Designing an antibody Fv against a Chitinimonas antitoxin

A site that mixes nonpolar side chains, charges of both signs and exposed backbone poses a chemical problem: a binder must cover the nonpolar surface without leaving buried polar groups unpaired. Here the site lay on the antitoxin Xre/MbcA/ParS toxin-binding domain-containing protein from Chitinimonas. All structures and binding effects were computed, not measured, and may be mistaken.

Target: MDESNHEEALTLPLLAYAAKVLGSEDKARAWLESHNAVLGGKPVDVAAGVDGESRVRAVLLKIEHGMSV

Starting Fv: VH: EVKLVESGGGLVKPGGSLKLSCAASGFTFSDYDMSWVRQSPEKRLEWVAEVHYSGKYTYYPDTVTGRFTISRDNAKNILYLEMSSLRSEDTAMYYCTRDLIQLGVPVALEYWGQGTLVTVSA VL: DILLTQSPASLSASVGETVTITCRASENIKKRLAWYQQKQGKSPQLLVYNADNLAEGVPSRFSGSGSDTQFSLKINTLQPEDFGTYYCQHASGSIRTFGGGTKLEIK

Numbering is sequential along each chain. Binder residues carry VH or VL, and unprefixed residues belong to the target. Each trial was made from the parent, the best design so far, and compared with it. Mutations were kept only where stated.

1. VH Y53W was paired with VH G104F. The tyrosine lay against S34 and hydrogen-bonded to the H35 backbone, while the glycine, in CDR-H3, grazed W31 and N36. The calculation disfavored the pair. The complex could not be modelled reliably, so crowding by the larger rings was only a guess.

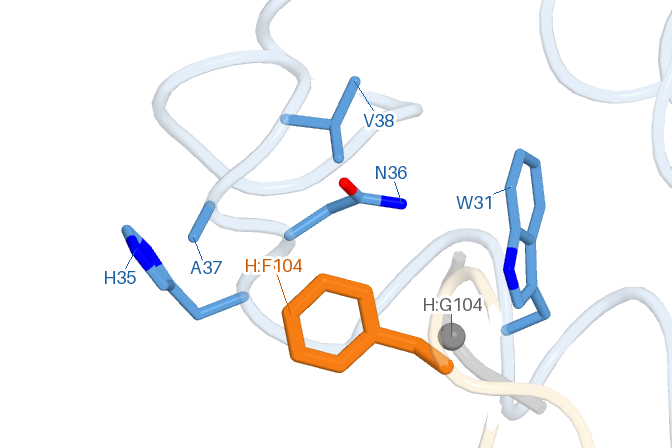
VH G104F near W31, H35, N36, A37 and V38, with the old residue gray, the new one orange and the target blue. Throughout, dashed lines are the polar contacts of just the one model drawn; the text counts only contacts that most of the models share.

2. VH D31N and VH A108G altered CDR-H1 and CDR-H3 residues that had no lasting target contact. They were predicted to be harmless. Neither replacement reached the target, and new VL contacts with V21, E64 and G66 brought no net gain.

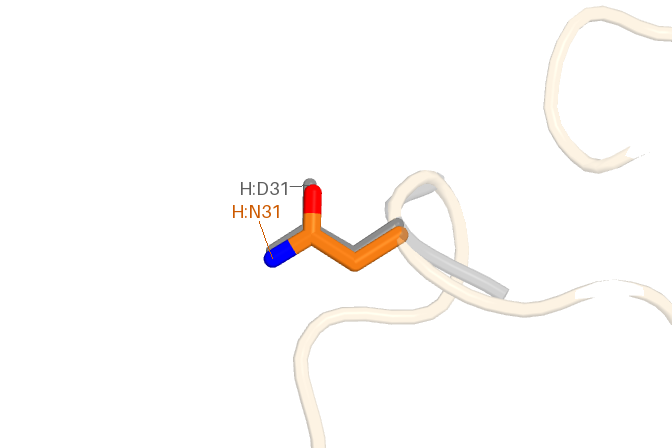
VH D31N, with the old binder superimposed on the new pose and no target residue near enough to draw.

3. VH Y53F and VH Y59F removed two CDR-H2 hydroxyls. The first tyrosine engaged S34 and the H35 backbone, and the second leaned on K27. The modelled interaction stayed about as strong. VH F53 still met S34, and VH F59 covered D26 and K27, suggesting that the lost H35 hydrogen bond was minor or offset by new packing.

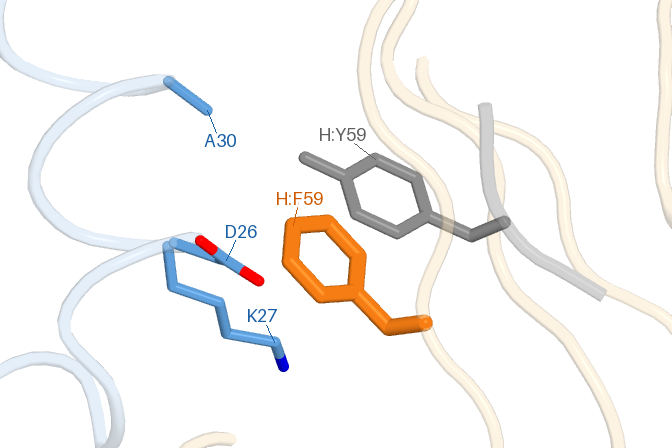
VH Y59F beside D26, K27 and A30.

4. VH K56G removed a CDR-H2 side chain that formed a salt bridge with E33. The calculation was indifferent. The glycine made no stable contact, though VH V105 gained one with L22. The bridge probably contributed little, as is common when water competes for both charges.

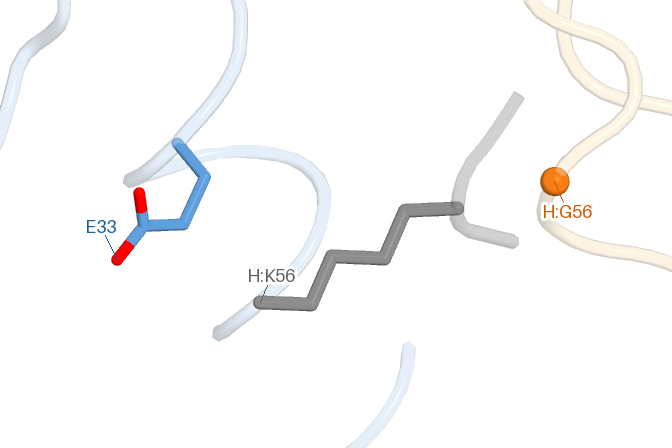
VH K56G beside E33.

5. VH Y53H came with VL I95V. The tyrosine contacted S34 and H35, whereas the CDR-L3 isoleucine had no regular target partner. The pair was predicted to stabilize the complex greatly and became the parent. Neither new residue held a target contact, but VH Q102 now packed against M67, VH V105 against L22 and VL K30 against E64. The Fv may have settled differently, although the contacts did not explain so large a gain or show which mutation caused it.

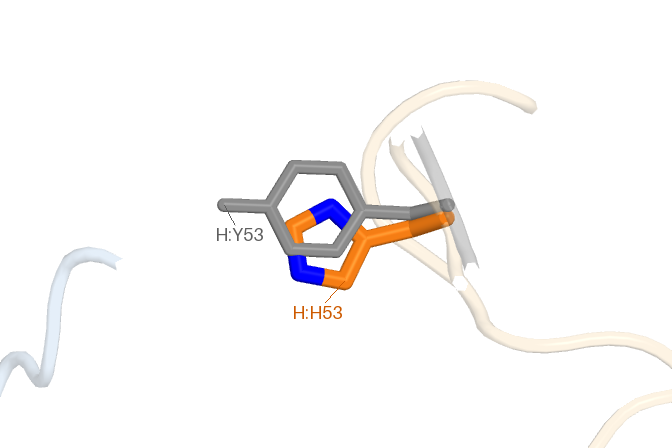
VH Y53H, with the old binder overlaid on the new pose and no target residue within drawing range.

6. VH H52I and VL K31L replaced a CDR-H2 histidine hydrogen-bonded to S34 and a CDR-L1 lysine that brushed H65, G66 and S68. The modelled interaction got much weaker. VH I52 only skimmed A30, VL L31 rested on G66, and CDR-H3 lost its packing against M67. Isoleucine's inability to replace the S34 bond may have contributed.

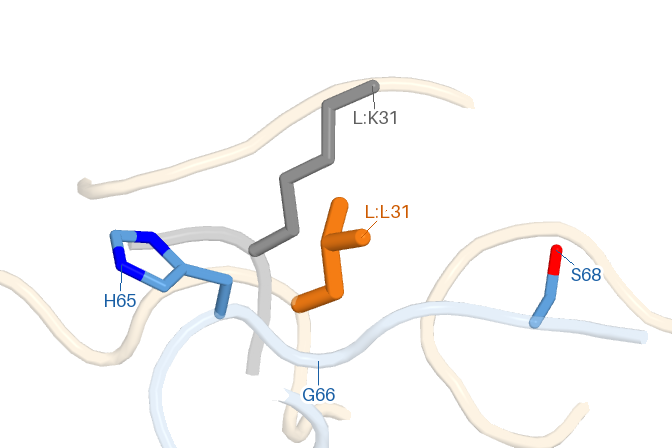
VL K31L near H65, G66 and S68.

7. VL S92F enlarged a CDR-L3 serine that had no persistent target contact. It was predicted to be helpful and was kept. The ring lay over L22 and G23, VL G93 formed a backbone-to-backbone hydrogen bond with L22, and VL K30 gained a salt bridge with E64. Glycine leaves its backbone accessible, so this patch probably suited a flat ring.

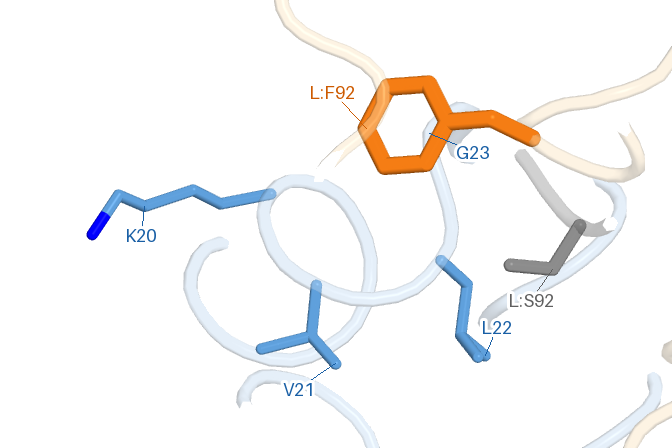
VL S92F beside K20, V21, L22 and G23.

8. VH L103P was combined with VL K30R. The CDR-H3 leucine sat among V38, V59, K62, I63 and M67, its backbone hydrogen-bonded to W31 and N36. The lysine paired with E64, near the like charge of K20. The mutations were predicted to destabilize the complex. Proline kept the backbone bonds but packed only against I63 and V69, while arginine left E64 for the K20 backbone. Poorer pocket filling or the lost ion pair could have been responsible.

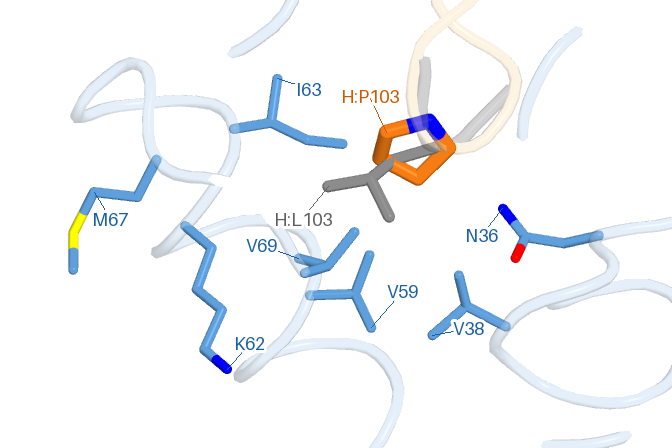
VH L103P among N36, V38, V59, K62, I63, M67 and V69.

9. VH P106Y replaced a CDR-H3 proline in glancing contact with K27. The calculation strongly disfavored it. Tyrosine found no stable partner, VL F92 lost L22, and VL S94 lost its hydrogen bond to D26. Because proline restricts the backbone, it may have held CDR-H3 in a shape that supported neighboring CDR-L3.

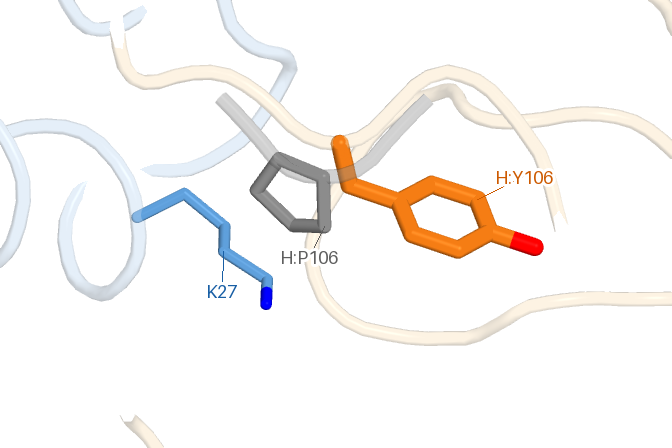
VH P106Y near K27.

10. VH L103F and VL F92Y changed the leucine in the pocket around V38 and I63 and the ring over L22 and G23. Together they were predicted to be harmless. Both replacements preserved the old contacts, and VL Y92 added a hydrogen bond to the K20 backbone. The pocket apparently accepted a larger nonpolar group, and the added bond may only have repaid the cost of shedding water.

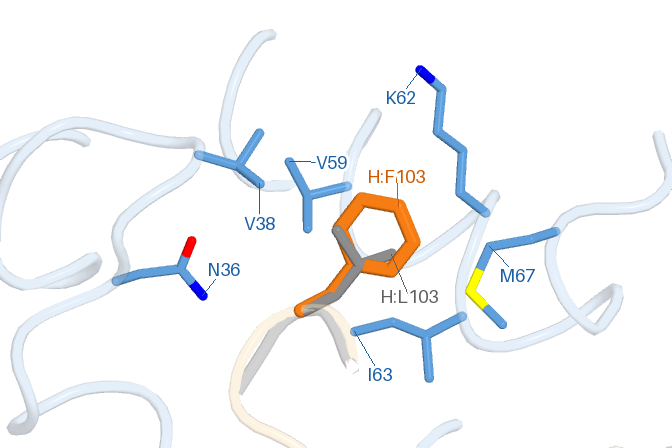
VH L103F among N36, V38, V59, K62, I63 and M67.

11. VL N50S accompanied VL G93E. The CDR-L2 asparagine rested on G66, and the glycine bonded to the L22 backbone. This pair was predicted to be very harmful. Both new residues made only faint contact, VL F92 came off L22 and G23, and the E64 salt bridge broke. A charged side chain may have blocked the close approach that glycine allowed, though the loosening at G66 could also have mattered.

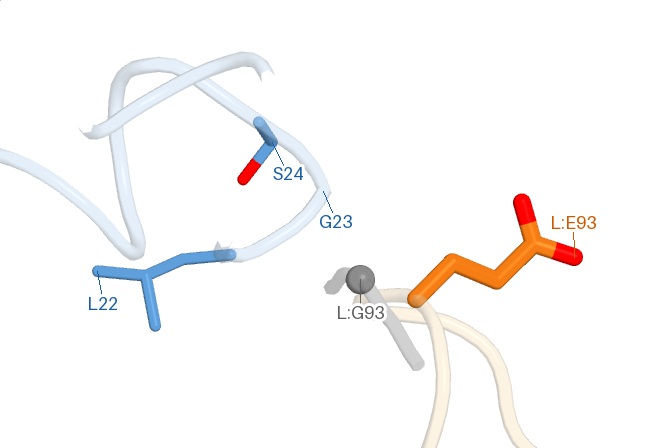
VL G93E beside L22, G23 and S24.

12. VL R32Y and VL S94Y replaced a CDR-L1 arginine that grazed V21, L22 and I63 and a serine hydrogen-bonded to S24 and D26. The modelled interaction got weaker. VL Y32 bonded to the I63 backbone and covered I63, G66 and M67, but VL Y94 scarcely reached S24. Losing the serine's bonds and the E64 salt bridge plausibly outweighed the new packing.

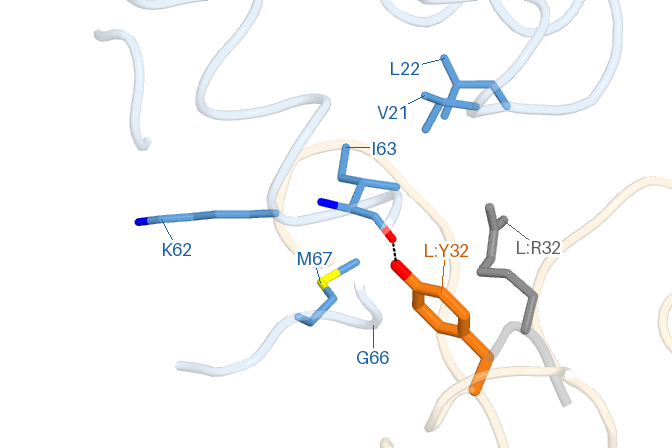
VL R32Y near V21, L22, K62, I63, G66 and M67.

13. VH Q102P was tried with VL S94R. The glutamine lay against M67, and the serine bonded to S24 and D26. The pair was predicted to destabilize the complex severely. Arginine formed a salt bridge with D26, but proline lost M67, and VH L103 lost its backbone bonds to W31 and N36. Proline may have distorted the loop tip, though its effect was not isolated.

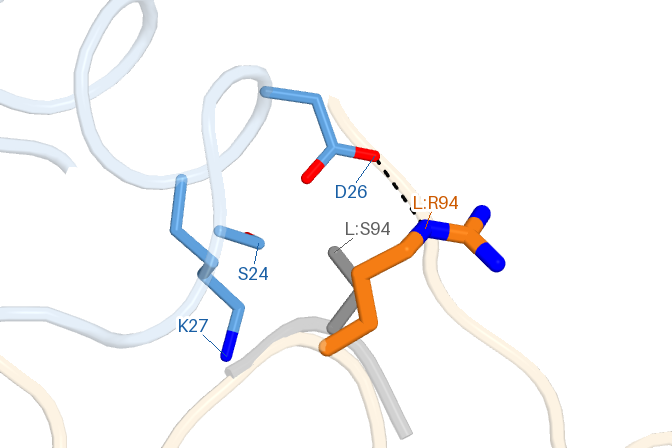
VL S94R beside S24, D26 and K27.

14. VL F92Q and VL G93F moved the ring along one position, replacing the phenylalanine over L22 and G23 and the glycine bonded to L22. The move was disfavored by the calculation. VL F93 met L22 and I63 without the backbone bond, VL Q92 merely brushed M67, and the E64 salt bridge disappeared. The ring's placement, and the glycine beside it, seemed to matter.

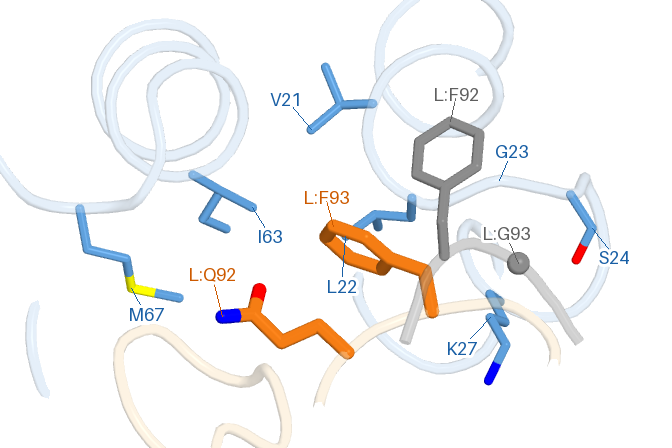
VL G93F and VL F92Q near V21, L22, G23, S24, K27, I63 and M67.

15. VH D99E came with VL R32F. The CDR-H3 aspartate had no regular target partner, and the arginine only skimmed V21, L22 and I63. The calculation favored the pair, which joined the parent. VL F32 settled against I63, VL K31 reached H65, and the VL G93 backbone bonded to K27. A ring probably suited this nonpolar patch better than a charge, though VH E99, still without target contacts, could have helped indirectly.

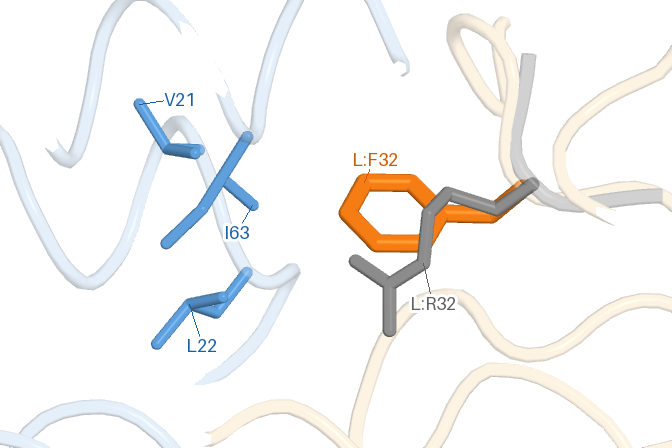
VL R32F beside V21, L22 and I63.

16. VH Y59N and VH L103E replaced the tyrosine lying on D26 and K27 and the leucine enclosed by V38, V59, K62, I63 and V69. The modelled interaction became far weaker. Asparagine hydrogen-bonded to D26. Glutamate kept the backbone bonds and added a side-chain bond to N36, but packed only against I63 and V69. The new bonds probably could not repay the lost packing and the cost of burying a charge.

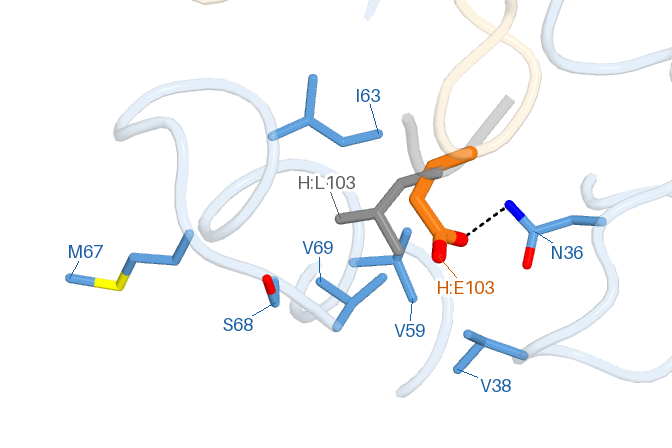
VH L103E among N36, V38, V59, I63, M67, S68 and V69.

The best design came from trial 15 and carried VH Y53H, VH D99E, VL R32F, VL S92F and VL I95V. Its interface was modelled with confidence, and the calculation strongly favored it over the start.

Final Fv: VH: EVKLVESGGGLVKPGGSLKLSCAASGFTFSDYDMSWVRQSPEKRLEWVAEVHHSGKYTYYPDTVTGRFTISRDNAKNILYLEMSSLRSEDTAMYYCTRELIQLGVPVALEYWGQGTLVTVSA VL: DILLTQSPASLSASVGETVTITCRASENIKKFLAWYQQKQGKSPQLLVYNADNLAEGVPSRFSGSGSDTQFSLKINTLQPEDFGTYYCQHAFGSVRTFGGGTKLEIK

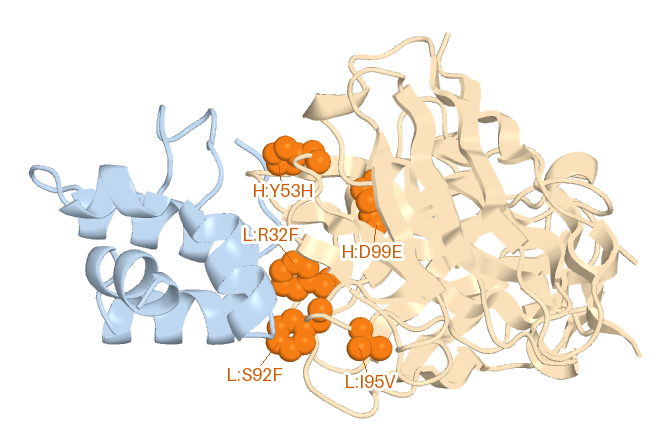
The final complex, with the target pale blue, the binder pale orange and the side chains that differ from the start as orange spheres.

The predictions favored a large nonpolar residue, leucine or phenylalanine, at VH 103, with its backbone bonded to W31 and N36. They also favored covering L22, G23 and I63 with VH V105 and aromatic rings at VL 92 and probably VL 32. Glycine at VL 93 and serine at VL 94 appeared to suit close hydrogen bonding along L22 to S24. Polar support came from VH H52 at S34 and VL K30 at E64, whereas the VH K56 salt bridge was dispensable. The largest predicted gain came from VH H53 and VL V95 together, neither in lasting contact with the target. The calculation argued against tyrosine in place of VH P106 and, less certainly because the mutations were paired, against proline or glutamate at VH 103, proline at VH 102, and bulk at VH 104, VL 93 or VL 94.